Tuning a minibinder against glycerol-3-phosphate cytidylyltransferase

The target was glycerol-3-phosphate cytidylyltransferase from Lachnospiraceae.

Target sequence: MGVGDYSVYEPERDYPRRRRLKLPSQGNGFKKYHIGYTAGVFDLFHIGHLNLLRRSKEMCDYLIVGVVTDEQTLWMKGKKPYIPFEERMEIVRSCRYVDEVVEVPAQYPDIQDAYGIYHFDCQFSGNDHAEDPHWLAQQRYLRERGSELYFFPYTQGTSSTMLQEALKRESGNKGAEQ

Starting binder sequence: QNDDDDDDDDRREEIIKRIRQLMYKLYTVFRQIIREIEDGGDDELLRLLIQYFIKLFRELIQAIIELFQ

This is the structural model for those sequences.
């Protein structure tokens, strides 16, 4: 694993915050959170991804979305995404709920790494990891610093798993009945 | 080659996929264990993290064994 090599990568140097703090975040306070963050692979972008981003934006003034690199996805998911990283970035960036798109660097893959860079008020997740001690530790880390980790309820519709399975069936069922 | 070789290749690919995922998870959990030690964190959370690490490590060993069956 190449994860954990910090010798050539410094988050604040390499990924400077945009001037999003100039947004009317402090003066307007219209939504529950000022800065929201969510991260994912966003491969084969579908309605489940869109619902996550929409629900996140409904709760924050400014939504930062992290996109995982191809190499990191290989280790996280065991296989590379179908859509290359740069294209996944551009697709997510074009979504009207997204204010900023950033890379999730392999060296800093965790929630608390992202918090150290962006100082978000809430990270949103579509998946509940409540039984995972690593996620519990990340949640505690955020709570101690005035932030939080929020899980959305179950979402219905198309998922990356369903799409990947459909593509697998098409390749395997060429010329065959369903 | 025959069709049995294709099925065996698919099985091996799934096992390798699981091995990658386990190695990644082991790394992230290990990082968190070190953070908890350094921060003087919650002893119960540290215990849960260590138990989880051991569980994942056992799963990794089992996956490696299956790869060579």

Every structure and outcome here was a computer prediction, judged where the two proteins meet, and none was measured.

We began with D4->G + L48->Q in the binder. D4 had no steady partner, while L48, on the second helix, rested against target P133. The modelled interaction got weaker, and the starting design remained the template. No reliable pose emerged; perhaps a polar amide suited the proline ring less well than leucine.

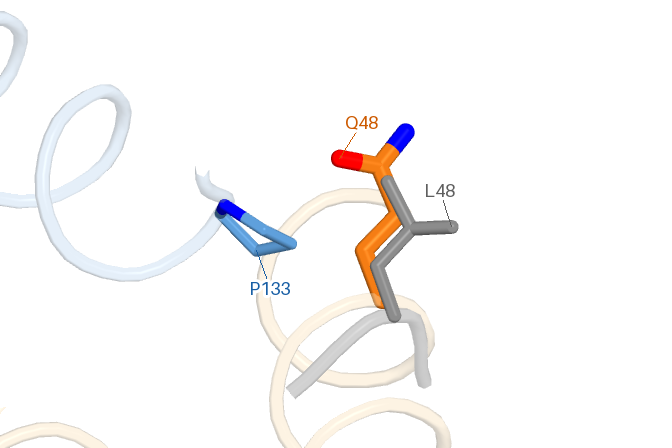
L48->Q beside target P133, with the old side chain gray, the new one orange and target residues blue. These views use one predicted model apiece and draw its polar contacts as dashes; the text follows the consensus of the predictions, so the two can differ.

Next came E36->D + L49->M. Binder E36 had formed a salt bridge with target R140, and L49 had leaned on target P133. This pair also weakened the modelled interaction. The binder's placement became uncertain, so shorter reach at 36 and greater flexibility at 49 were only possible explanations.

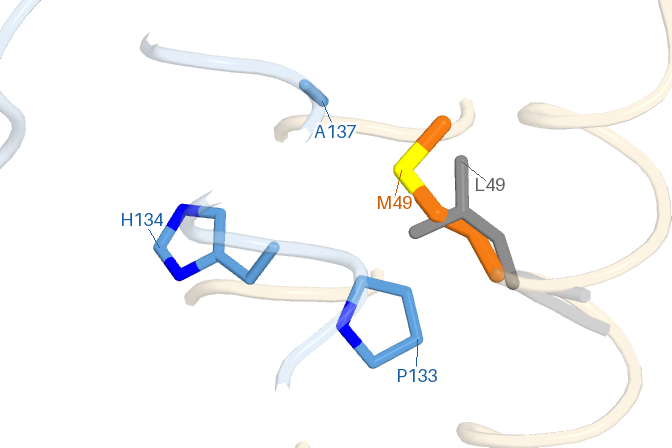
L49->M with target P133, H134 and A137.

In Y27->F + R35->E, both on the first helix, the tyrosine had no lasting contact, whereas the arginine had paired with target D110 and D113 and hydrogen-bonded to target Q112. The modelled interaction became much weaker. There was no dependable pose, but an acid facing those aspartates would plausibly be repelled.

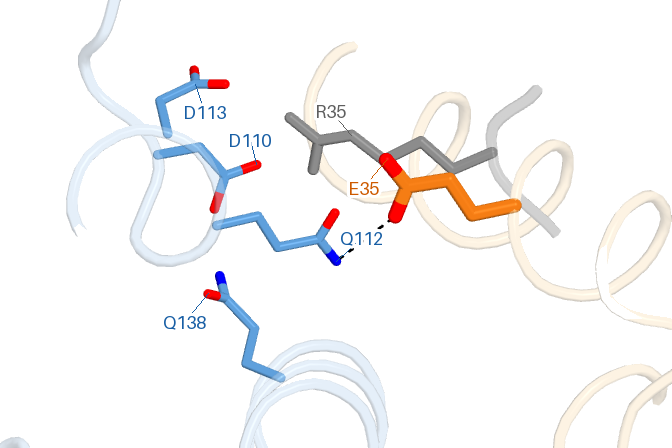
R35->E with target D110, Q112, D113 and Q138.

K17->F + R20->E changed two basic residues earlier in that helix. K17 had lain against target K77 and G78; R20 had touched target L74, W75 and G78, hydrogen-bonding to the glycine's backbone. Again the modelled interaction weakened sharply. With no trustworthy pose, we could only suspect that glutamate covered this patch poorly, or that phenylalanine fitted badly.

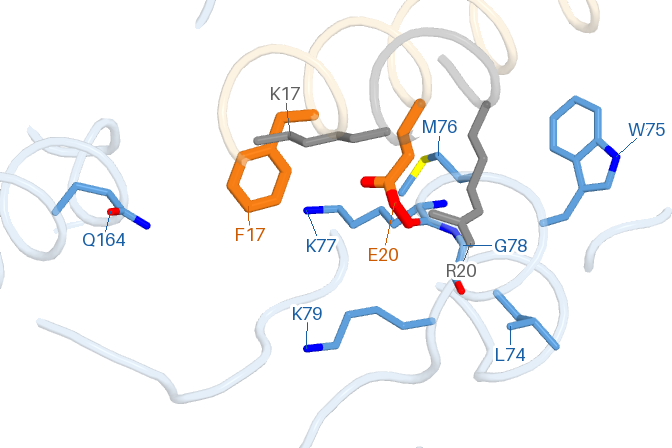
K17->F + R20->E around target L74, W75, K77 and G78.

Then came K25->R + R35->Q. Binder K25 had only grazed target D132, while R35 had held the target's D110 and D113. The result was a weaker modelled interaction and an unsettled pose. Glutamine can hydrogen-bond but cannot form salt bridges, so the missing positive charge may have mattered.

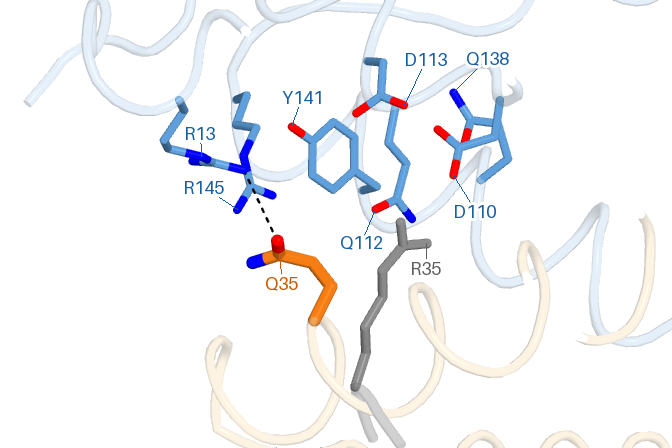
R35->Q with target D110, Q112 and D113.

Y27->L + L49->W + Y52->R involved both helices. Y27 had lacked a steady partner, L49 had touched target P133, and Y52 had covered target D132 and P133. The modelled interaction was far weaker, with no convincing placement. Added bulk and charge beside the proline might have disrupted packing, though the mutations could not be separated.

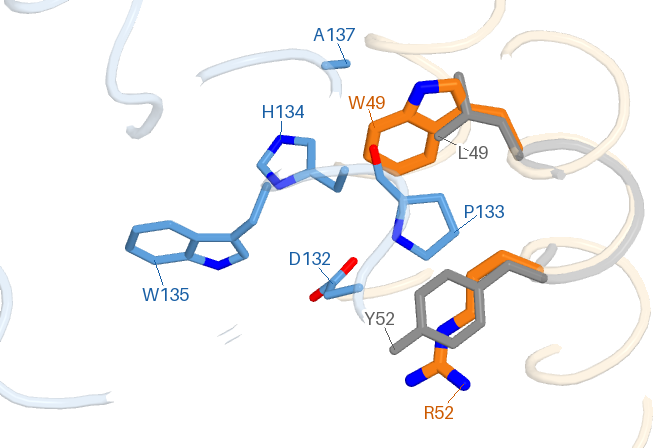
L49->W + Y52->R, laid onto the template's pose, near target D132, P133 and H134.

We then came to M23->S + Q32->D. Binder M23 had packed against target W75, while Q32 had touched target H134 and A137 and hydrogen-bonded to Q138. The modelled interaction got stronger, and this variant became the template. S23 now hydrogen-bonded to target W75, and D32 to target H134 and Q138, despite sitting near the like-charged target D110. Binder Y27 also settled onto W75, perhaps using room the methionine had left. These gains apparently outweighed the loss of binder R20's backbone hydrogen bond and L48's packing.

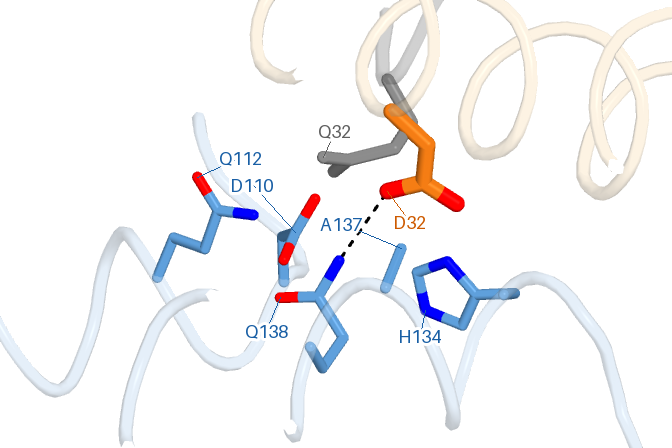
Q32->D with target D110, H134, A137 and Q138.

On this template we tried Y24->N + Y27->F + L49->V. Both tyrosines had touched target W75 and P109, Y24 also reached target M76, and L49 lay on target P133 and A137. A much weaker modelled interaction followed. The pose was unreliable, but smaller side chains at 24 and 49 could have left nonpolar surface uncovered.

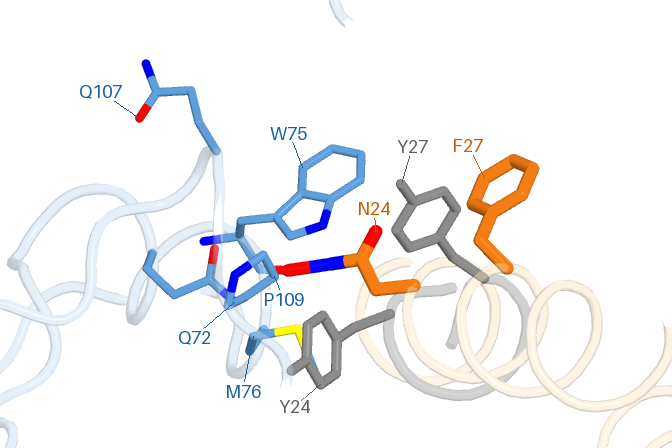
Y24->N + Y27->F with target W75, M76, Q107 and P109.

In K17->T + D32->E, the lysine had touched target G78, close to the positive K79, and the aspartate had bonded to target H134 and Q138. The modelled interaction lost a great deal of strength, and no clear pose formed. Glutamate may have overshot those partners, or the branched threonine may have unsettled the helix.

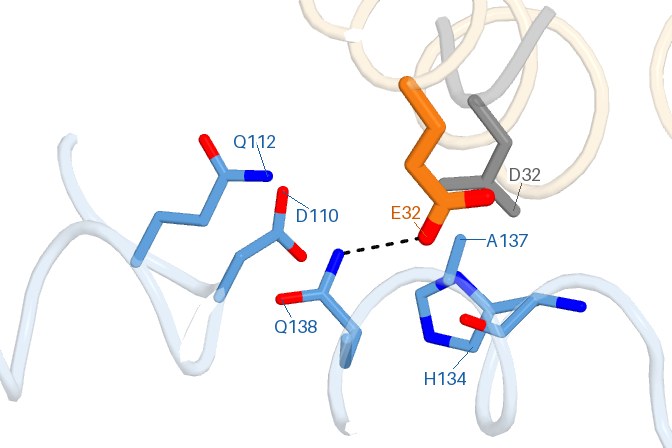
D32->E with target D110, H134 and Q138.

Y24->I + D39->W followed. Binder Y24 had spanned target W75, M76 and P109, while D39 had paired with target R145 near the acidic E144. Here the modelled interaction weakened greatly. I24 no longer reached P109, and W39 traded the salt bridge for packing on target Y141. The binder shifted, losing contacts with target L74, K77 and G78, which suggested that the new shapes did not fit the earlier arrangement.

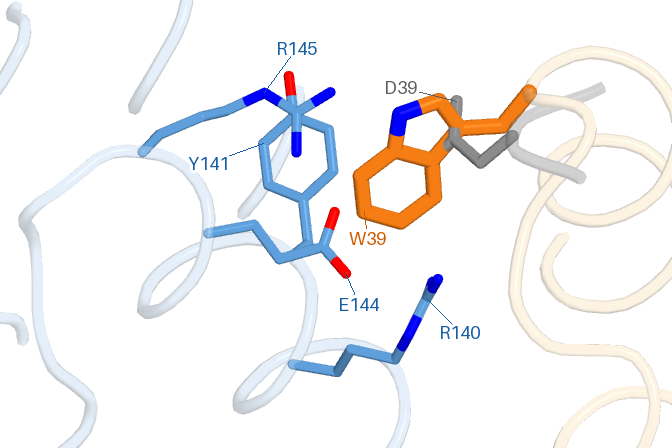
D39->W with target R140, Y141, E144 and R145.

Next was R20->Y + T28->Q. The arginine had rested on target L74 and G78, and the threonine had just brushed target H134. Together they strengthened the modelled interaction, giving us a new template. Y20 lay against target W75 and G78, while Q28 hydrogen-bonded to target D110 and H134. Binder Y24 gained a hydrogen bond to target Q72, and binder K25 a salt bridge to target D132. Both aromatic packing and glutamine's longer reach may have helped.

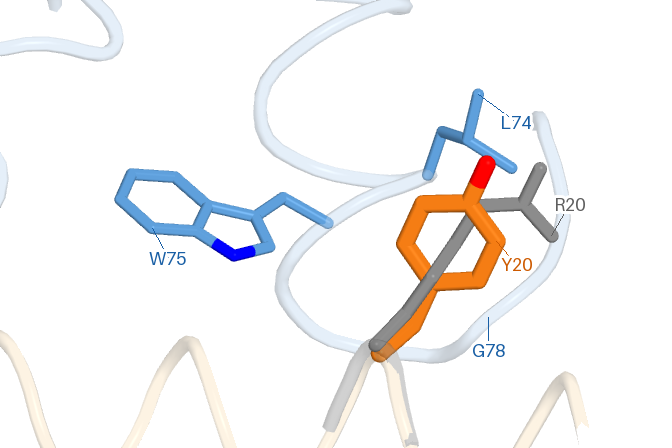
R20->Y with target L74, W75 and G78.

For E14->D + Y27->F, binder E14 had no regular partner, while Y27 had packed on target W75 and P109 and hydrogen-bonded to the backbone of Q107. The modelled interaction was essentially unchanged, and the template stayed. D14 remained unengaged, and F27 kept the packing without the hydrogen bond. The ring thus seemed more important than its hydroxyl, making Y27->F a less likely cause of the earlier losses.

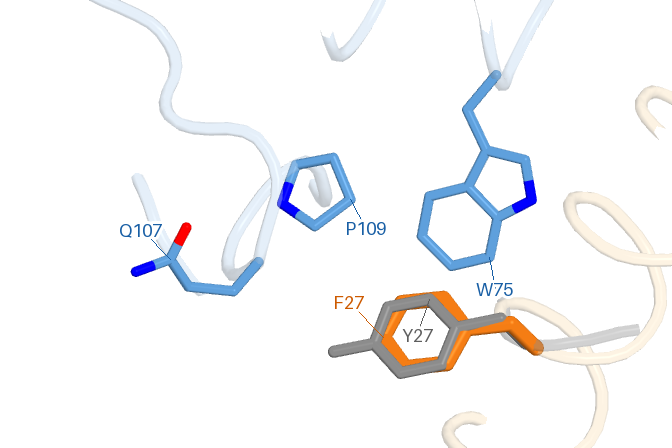
Y27->F with target W75, Q107 and P109.

Then we had D10->E + Y24->F + E36->Q. D10 had no stable contact, Y24 had bonded to target Q72 while covering W75, M76 and P109, and E36 had paired with target R140. The modelled interaction grew stronger, so all three mutations entered the template. F24 packed against the same residues, Q72 included, while E10 and Q36 had no steady partners. Binder D42 took over the salt bridge to R140, and binder Y27 packed on target Q107. Phenylalanine may have suited this largely nonpolar site, though its contribution was not isolated.

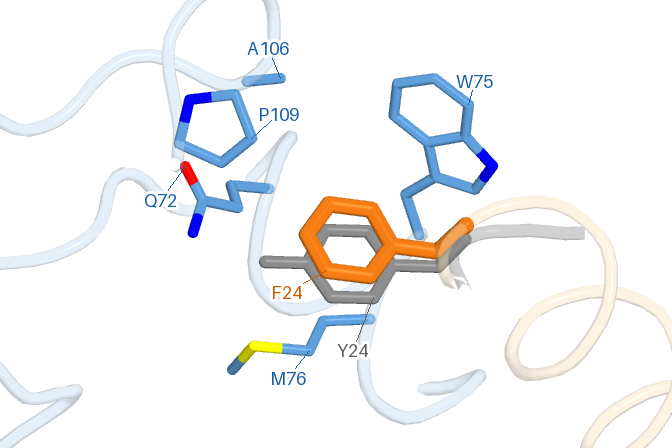
Y24->F with target Q72, W75, M76 and P109.

Y20->N + F24->W + L49->M altered three packing residues. Y20 had covered target W75 and G78, F24 the site around target M76, and L49 target P133 and A137. The modelled interaction came out far weaker. N20 hardly reached the target, and M49 lost P133. W24 kept its partners, but binder Y27 lost target Q107 and P109, possibly crowded by the larger ring.

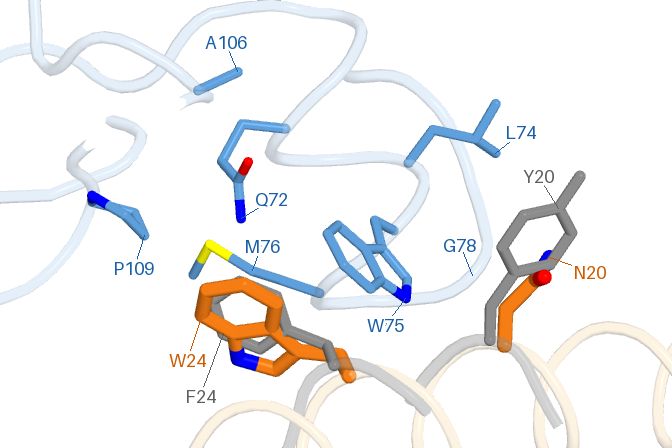
Y20->N + F24->W with target Q72, W75, M76, G78 and P109.

In Y20->I + S23->M + D42->N, the tyrosine had lain on target W75 and G78, the serine had bonded to W75, and the loop aspartate had paired with target R140. This weakened the modelled interaction substantially. I20 retained its contacts, but M23 only skimmed W75, and N42 touched R140 without a salt bridge. Binder Y27 lost target W75 and Q107, consistent with methionine getting in its way.

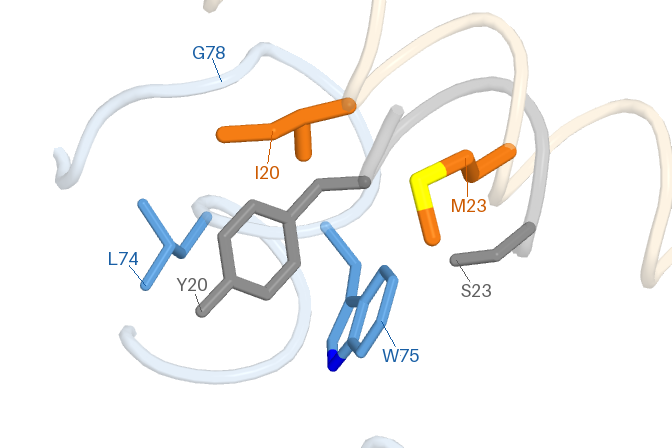
Y20->I + S23->M with target L74, W75 and G78.

The best design therefore carried D10->E + R20->Y + M23->S + Y24->F + T28->Q + Q32->D + E36->Q. Its modelled interaction was far stronger than at the start, and its interface was confidently predicted.

Final binder sequence: QNDDDDDDDERREEIIKRIYQLSFKLYQVFRDIIRQIEDGGDDELLRLLIQYFIKLFRELIQAIIELFQ

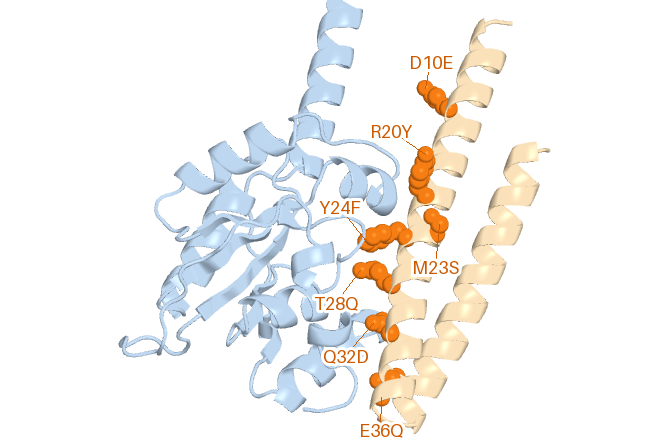
The final complex, with the target pale blue, the binder pale orange and side chains that differ from the start as orange spheres.

So what did this target want? Mutations always came in groups, so these preferences were inferred. Around target W75, M76 and P109, the predictions favored aromatic rings at binder positions 20, 24 and 27, with a small serine at 23. Phenylalanine or tyrosine served at 24 and 27, whereas variants with asparagine, isoleucine or tryptophan at 24 fared poorly.

Further along the helix, they favored polar partners: Q28 and the short D32 for target H134, and positive K25, R31 and R35 for target D132, D110 and D113. Beyond these, the acidic binder D42 met target R140, and binder L45, L49 and Y52 covered target A137 and P133. The predictions argued against removing the charge at 35, lengthening the acid at 32, replacing the leucine at 49, or crowding the aromatic cluster.